The surface this binder covers is largely a patch of β-strands, where aromatic and aliphatic side chains lie among polar ones, with loops and a stretch of helix at its borders. It belongs to a DUF5753 domain-containing protein from Streptomyces, and the binder is a helical miniprotein of 78 residues.

Target sequence: MQLRVASRQERQQLYTRKPPPTVSYVLEESILTRPLGGIDTLKEQLRHILTVRELRNVEVQVMPHDRQDHAGLAGRMSLLETADRHRFAYVEGHRGGYFVSEQPDVGDLFGKYGILRAQALTPEESATLIEKVAREL

Starting binder: GLADLFEGVDDPAERALKEEVFEDAGVDPDDDAELEKKIERALRAAGRRFNERGDEEEREMAGRFILRIMRQFIIAFS

The predicted pose of the binder on its target:
């Protein structure tokens, strides 16, 4: 996620007078230490995460490597709940994905997300780990 | 607005699908008013195309449309 996009979302949400949607990231620990675009790129990404987590409507959590038996799906899951309590889910898979906005399936996916959040480090523990990794690069 | 999420889309077929989804949803992507409602309408319109189309290429493009919007609100894991 780029800082420019997050700032734009924050400004627009303030002008609408509705509470901004909650944005939650659960990141696997391994992505914090793999410099796929080089060390400088990784440092920039970690600093960006630390900046984004300071936004009022954003939470960032890290799933530690030693908690491999988490409730996640085989693929990425994107969830959105609006202020009107409408829920949307998109699950990426090996053959495309599926989009869900109807009960009970969307509620089931939100429940799985709740399990992922419970298994991950807390937001403060996650920030501490990210800061440690960024310092040691 | 919603239009910013689609900057850099160069493929004519993807651009055409984007315009059709916004038209089906009744959304002006350049207007910032009522952004959350517009997001809901655009996602529902794209979701219908994703769920109801048999053409694999069109389903994949609709999926990318959905992801461009939802990645602003995403919970990611691998």
């Amino acid at each position: 996620m780029q800082l420019r996009v997050a700032s734009r979302q924050e400004r627009q949400q303030l002008y609408t007078r509705k509470p901004p949607p909650t944005v939650s990231y659960v990141l696997e620990e391994s992505i914090l230490t793999r410099p796929l675009g080089g060390i400088d790129t990784l440092k920039e990404q970690l600093r960006h995460i630390l900046t984004v987590r300071e936004l009022r409507n954003v939470e960032v959590q890290v799933m530690p490597h030693d908690r491999q038996d988490h409730a996640g799906l085989a693929g990425r899951m994107s969830l959105l709940e609006t202020a009107d309590r409408h829920r949307f889910a998109y699950v990426e898979g090996h053959r495309g994905g599926y989009f869900v906005s109807e009960q009970p399936d969307v509620g089931d996916l939100f429940g799985k997300y709740g399990i992922l959040r419970a298994q991950a480090l807390t937001p403060e523990e996650s920030a501490t780990l990210i800061e440690k990794v960024a310092r040691e690069l | 607005g919603l239009a910013d999420l689609f900057e850099g889309v160069d493929d004519p077929a993807e651009r055409a699908l984007k315009e059709e989804v916004f038209e089906d949803a009744g959304v002006d992507p350049d207007d910032d008013a009522e952004l959350e409602k517009k997001i809901e309408r655009a996602l529902r319109a794209a979701g219908r195309r994703f769920n109801e189309r048999g053409d694999e290429e069109e389903r994949e493009m609709a999926g990318r449309f959905i992801l461009r919007i939802m990645r602003q609100f995403i919970i990611a894991f691998s």

Every structure and binding effect here is predicted by computer, with nothing measured at the bench.

At the start, the binder's third helix lays L43 and R44 against the target's F88, and F50 against its Y90, G97 and Y98. The fourth helix brings I66 and L67 to the target's Y90, and F73 to its P21 and L80. Each round changes the best design so far and is compared with it.

Round 1 makes the substitution M70I in the fourth helix, where methionine rests against the target's S78, L79, F88 and A89. The modelled interface improves, and M70I is kept. The binder shifts, placing I70 on the target's V23. Binder residues L43, F73 and I74 gain contacts with the target's F99, T82 and V58 respectively, while contacts with its A83, E92 and Y113 are lost. The shorter, branched side chain may let the helices settle more favorably.

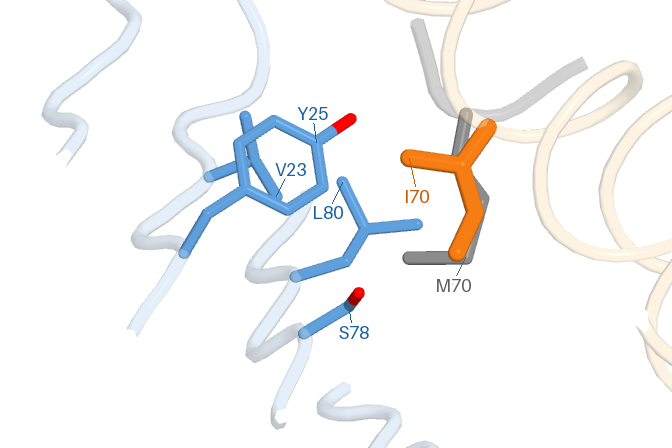
M70I near the target's V23, Y25, S78 and L80, with the old binder laid onto the new pose, the old side chain gray, the new one orange and target residues blue. In every panel, a dashed line is a polar contact in that particular model; the text follows the consensus of the predictions, so the two can differ.

Round 2 combines N51M in the third helix with R59N in the fourth. N51 touches the target's F99 and hydrogen-bonds to its backbone, while R59 bonds to the backbone of the target's G97. The variant comes out far behind in the prediction, with no reliable placement on the target. Methionine lacks asparagine's amide and asparagine lacks arginine's reach, so either change could be responsible.

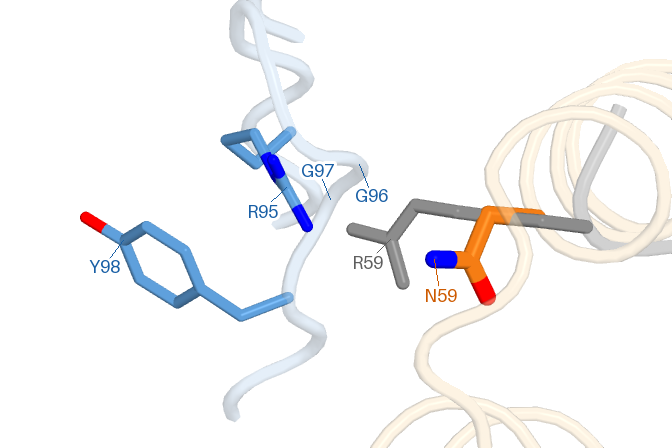
R59N beside the target's R95, G96, G97 and Y98.

Round 3 tries I74A, at a fourth-helix isoleucine lying against the target's V23 and V58. By the model, this design is less likely to bind. Alanine only grazes the target's V23, L79 and L80, and the binder moves, gaining contacts with target A83 and S78 but giving up packing at F99, T82 and P21. In this setting, the cost may lie in that movement as much as in the missing atoms.

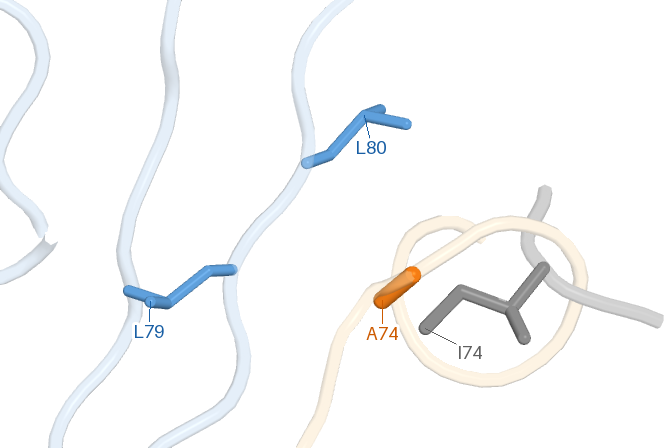
I74A near the target's L79 and L80, with the old binder laid onto the new pose.

In round 4, G47M replaces a third-helix glycine that just brushes the target's F99. The modelled interface deteriorates sharply, leaving no dependable bound arrangement. The helix probably passes too close to the target here to accommodate a long side chain.

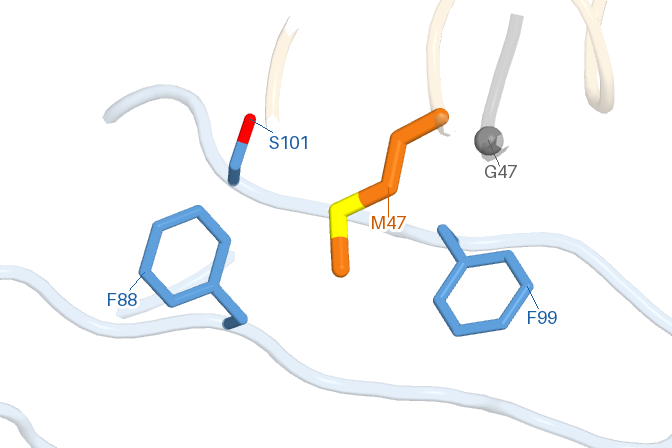
G47M with the target's F88, F99 and S101.

Round 5 tests K37L, earlier in the same helix, where lysine makes only glancing contact with the target's D84. The prediction puts it far behind and cannot place the binder with confidence. So light a contact explains little, though a positive charge may be useful between the acidic target residue and the binder's own E36 and E40.

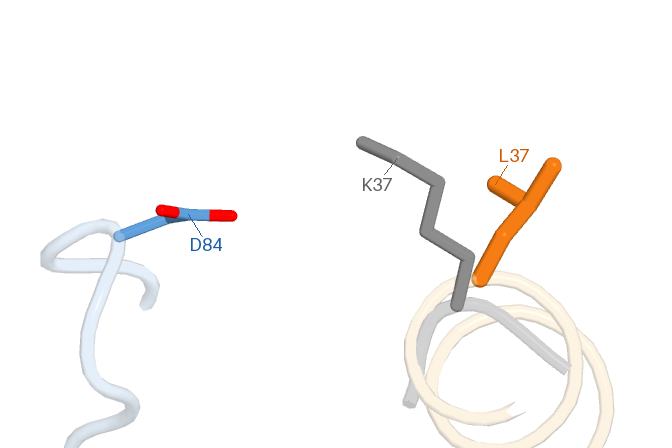
K37L near the target's D84, with the variant laid onto the earlier pose.

Round 6 returns to the isoleucine that meets the target's V23 and V58, this time with I74W. The design is much less likely to bind, by the model, and its position is uncertain. Tryptophan's double ring is plausibly too large for the space by these valines.

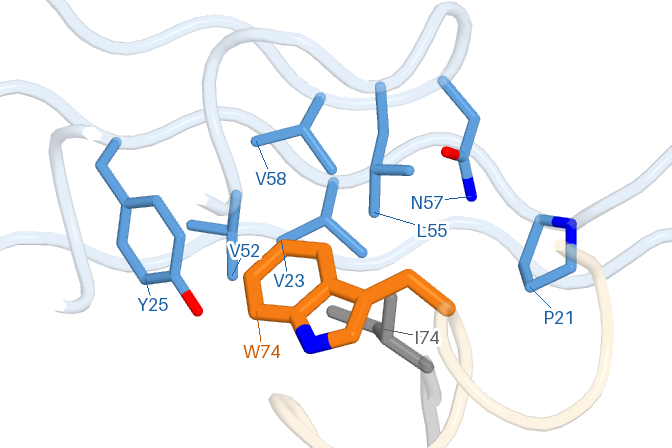
I74W among the target's V23, Y25, V52, L55 and V58.

Round 7 makes R59L, changing only the arginine that hydrogen-bonds to the backbone of the target's G97. It falls far behind in the prediction, and no convincing complex emerges. Leucine's side chain cannot form that bond. Together with round 2, this suggests that the position needs both length and a hydrogen-bond donor.

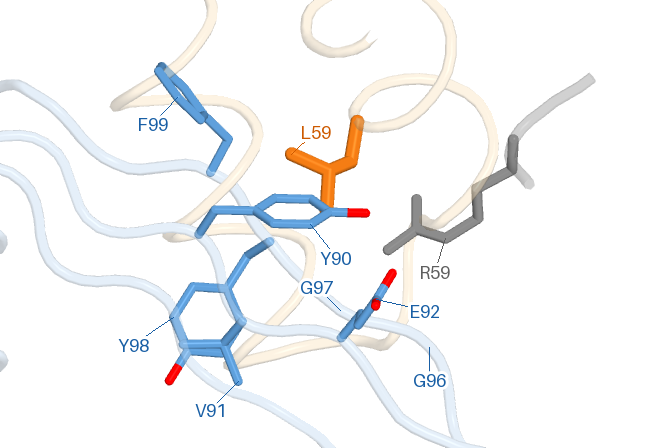
R59L near the target's Y90, E92, G97 and Y98, with the variant laid onto the earlier pose.

Round 8 pairs G63F with I74L in the fourth helix. G63 skims the target's Y90, and I74 sits on its V23 and V58. The modelled interface deteriorates badly, with no trustworthy pose to inspect. A phenyl ring might collide with the tyrosine, or leucine's different branching might fit the valines poorly, but the two effects cannot be separated.

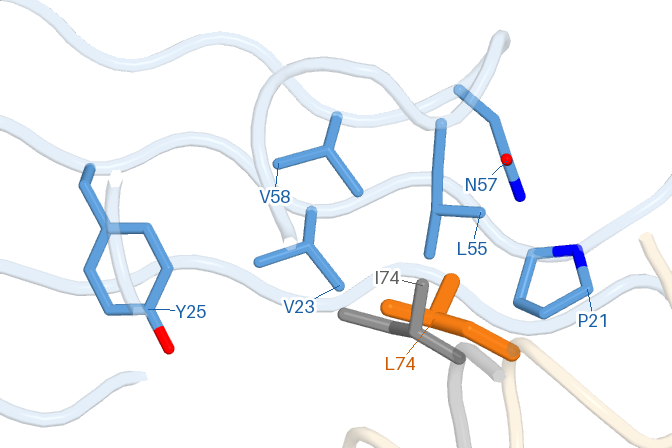
I74L with the target's V23, Y25, L55, N57 and V58.

Round 9 brings F73S to a fourth-helix ring nestled against the target's P21, L80 and T82. The variant comes out behind in the prediction. Serine keeps only a faint touch on P21, so the likely cost is the nonpolar surface that phenylalanine covered.

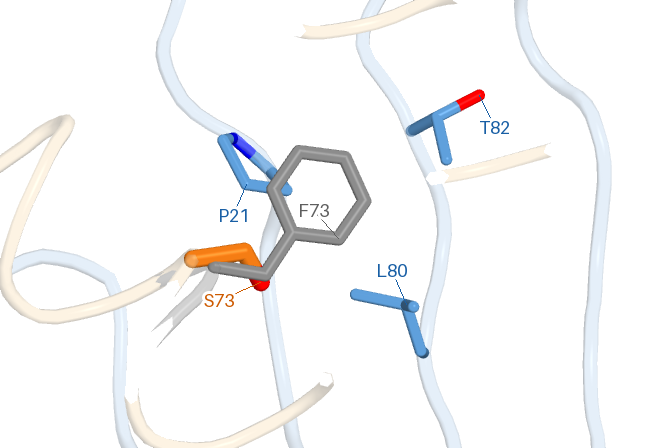
F73S facing the target's P21, L80 and T82.

In round 10, N51W replaces the asparagine that both touches the target's F99 and bonds to its backbone. Binding becomes far less likely, by the model, which finds no secure placement. As with methionine in round 2, a larger, greasier residue is probably a poor stand-in for a compact amide facing polar backbone.

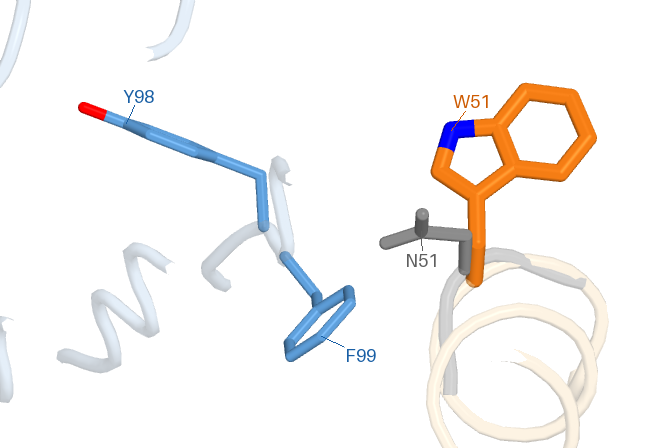
N51W beside the target's Y98 and F99, with the variant laid onto the earlier pose.

Round 11 introduces L67P in the middle of the fourth helix, where leucine leans on the target's Y90. The design lands far behind in the prediction, without a well-defined complex. Proline cannot donate the backbone hydrogen bond that a helix relies on, so it likely distorts this one as well as removing leucine's packing.

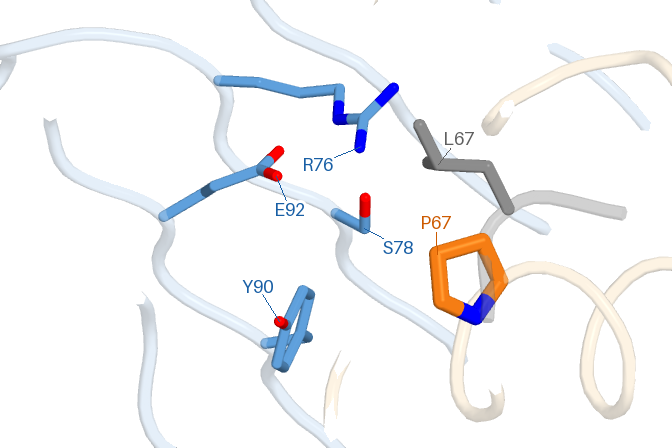
L67P near the target's R76, S78, Y90 and E92.

Round 12 makes I75E and F77L near the binder's C-terminus. I75 has no consistent partner on the target, while F77 rests on the target's P21. The modelled interface holds about level, and neither substitution is kept. L77 still meets P21, and E75 brushes the target's H48. Elsewhere, binder E36 gains a salt bridge to target K18, and binder I74 reaches target V52. This end of the helix appears fairly tolerant.

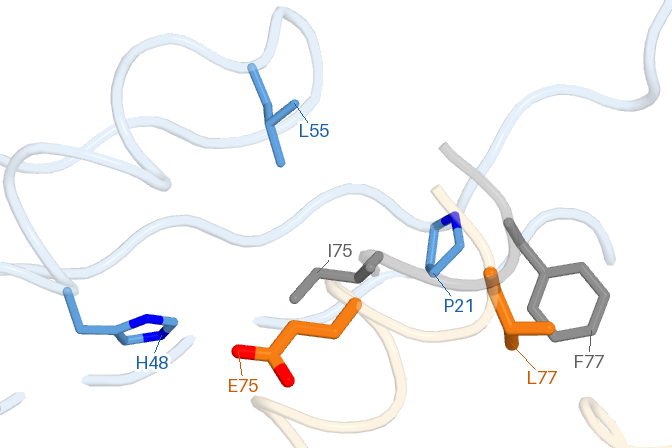
F77L and I75E with the target's P21, H48 and L55.

Round 13 tries G47W at the glycine that lightly touches the target's F99. By the model, the result is much less likely to bind, and where it would sit is unresolved. Flexible methionine and rigid tryptophan have now fared alike here, which points to a lack of room.

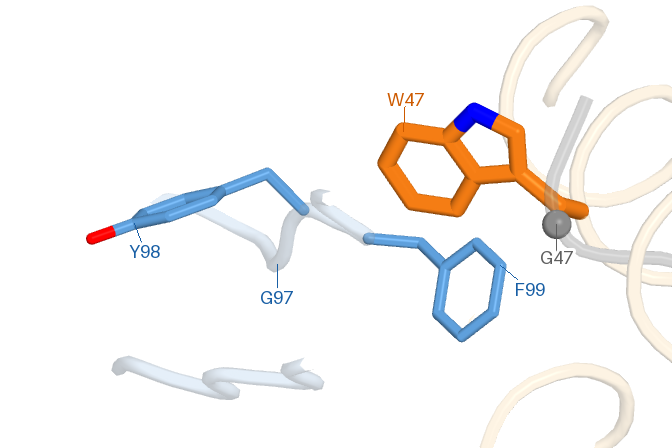
G47W next to the target's G97, Y98 and F99.

Round 14 makes E56P, at a glutamate early in the fourth helix with no lasting target contact. It comes out ahead in the prediction and joins M70I in the best design so far. Proline makes no steady contact either, so the interface does not explain the gain. Near the start of a helix, proline needs no backbone hydrogen bond of the kind required at position 67, and its rigidity may steady the fold.

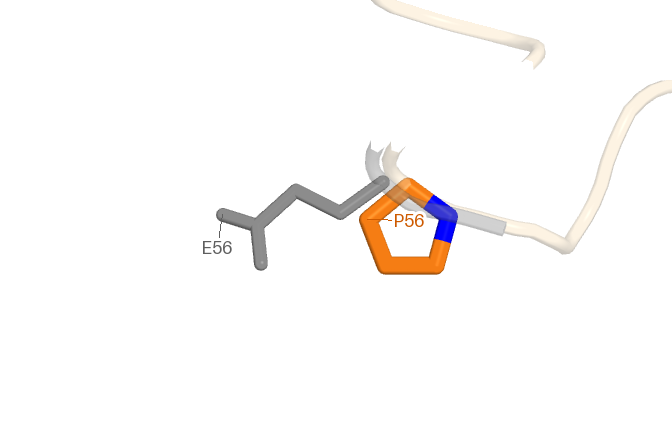
E56P on the binder, with no target residue close enough to be drawn.

Round 15 tests E36D in the third helix, where glutamate lies near the target's D84, another negative charge. The modelled interface deteriorates greatly. Aspartate remains near D84, and the binder shifts. Its R44 loses a hydrogen bond to target S101, its N51 stops packing against target F99 as F50 picks up that residue, and its I70 leaves target V23 for S78 and L80. A shorter side chain may have less freedom to steer its charge away.

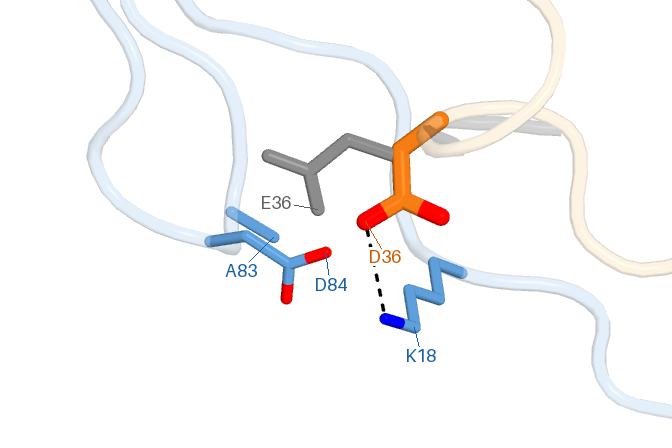
E36D near the target's K18, A83 and D84, with the old binder laid onto the new pose.

Round 16 combines G47W and G63S, at glycines that graze the target's F99 and Y90 respectively. The pair trails far behind in the prediction, with no credible docked position. G47W did the same alone before E56P was added, so crowding there is a sufficient guess, and little can be said about the serine.

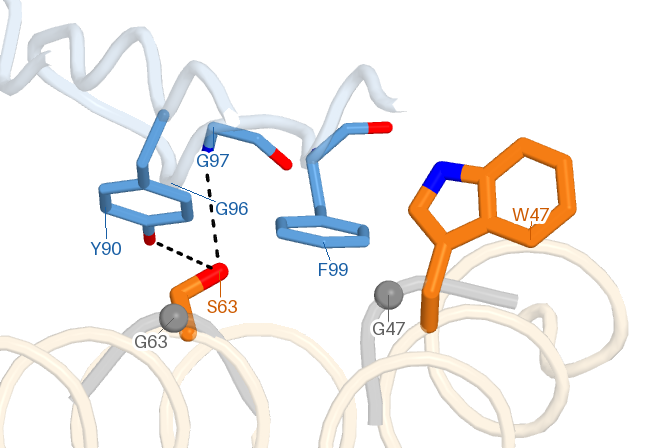
G47W and G63S with the target's Y90, G96, G97 and F99.

Round 17 makes D28E, at a binder loop residue with no regular target contact. The design is about as likely to bind as before, by the model, and the substitution is set aside. Glutamate finds no partner either, as one might expect of a conservative swap away from the interface.

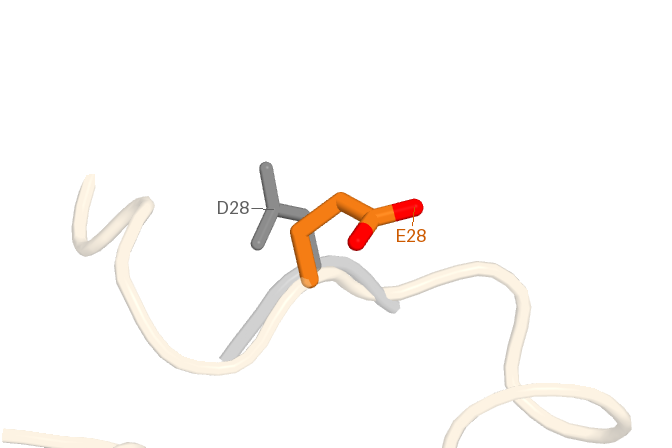
D28E in a binder loop, with no target residue near enough to show.

Round 18 puts I39L together with I74A. I39, in the third helix, has no stable contact with the target, while I74 lies against the target's V23 and V58 and hydrogen-bonds through its own backbone to the target's N57. The modelled interface improves greatly, and both substitutions are kept. L39 stays off the target, and A74 retains V23 and the N57 bond while losing V58. These contacts do not explain the gain. I74A alone fell behind in round 3, before E56P, so its effect seems to depend on context. Leucine may adjust the binder's internal packing, but neither substitution can take the credit alone.

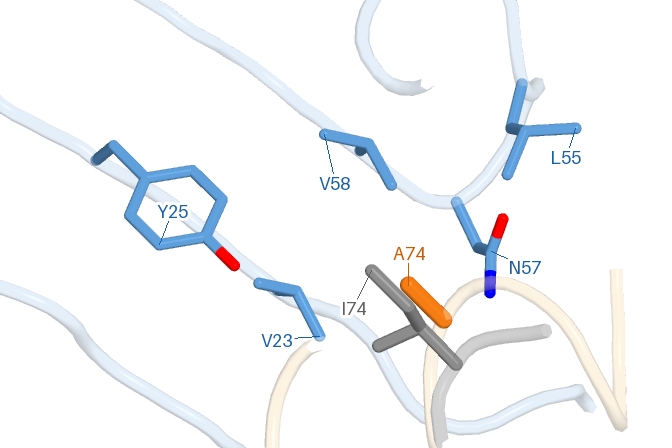
I74A among the target's V23, Y25, L55, N57 and V58.

The best design overall carries I39L, E56P, M70I and I74A. It comes out far ahead of the start in the prediction, with a confidently modelled interface.

Final binder: GLADLFEGVDDPAERALKEEVFEDAGVDPDDDAELEKKLERALRAAGRRFNERGDPEEREMAGRFILRIIRQFAIAFS

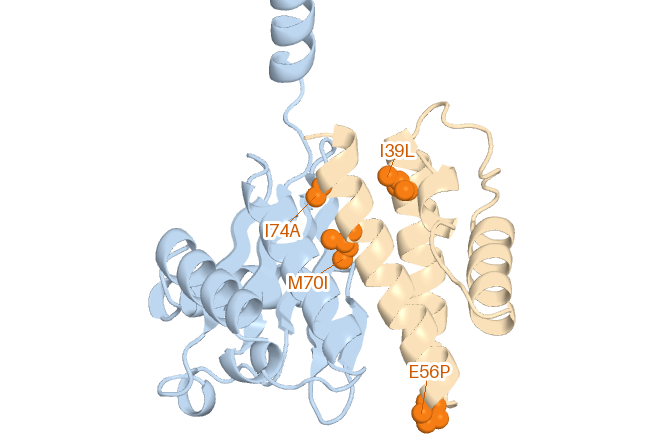
The whole final complex, with the target pale blue, the binder pale orange and the side chains that differ from the start as orange spheres.

For this target, the predictions favor two helices that cover the strands with nonpolar surface. Binder L43, F50, I66 and L67 lie across the aromatic patch formed by the target's F88, Y90, Y98 and F99. Further along, a branched isoleucine at binder position 70 suits the target's V23, and phenylalanine at 73 covers its P21, L80 and T82 better than serine does. Position 74 takes isoleucine or, alongside L39 and P56, alanine.

Polar contacts frame that packing. The predictions favor keeping binder N51 and R59 for the target's backbone at F99 and G97, while binder E40 and R44 hydrogen-bond to the target's H86 and S101. Near the target's A83 and D84, they prefer glutamate to aspartate at binder position 36, and lysine to leucine at 37. They argue against bulk in place of the binder's G47, tryptophan at 74, and proline in the middle of the fourth helix, although proline near that helix's start is favored.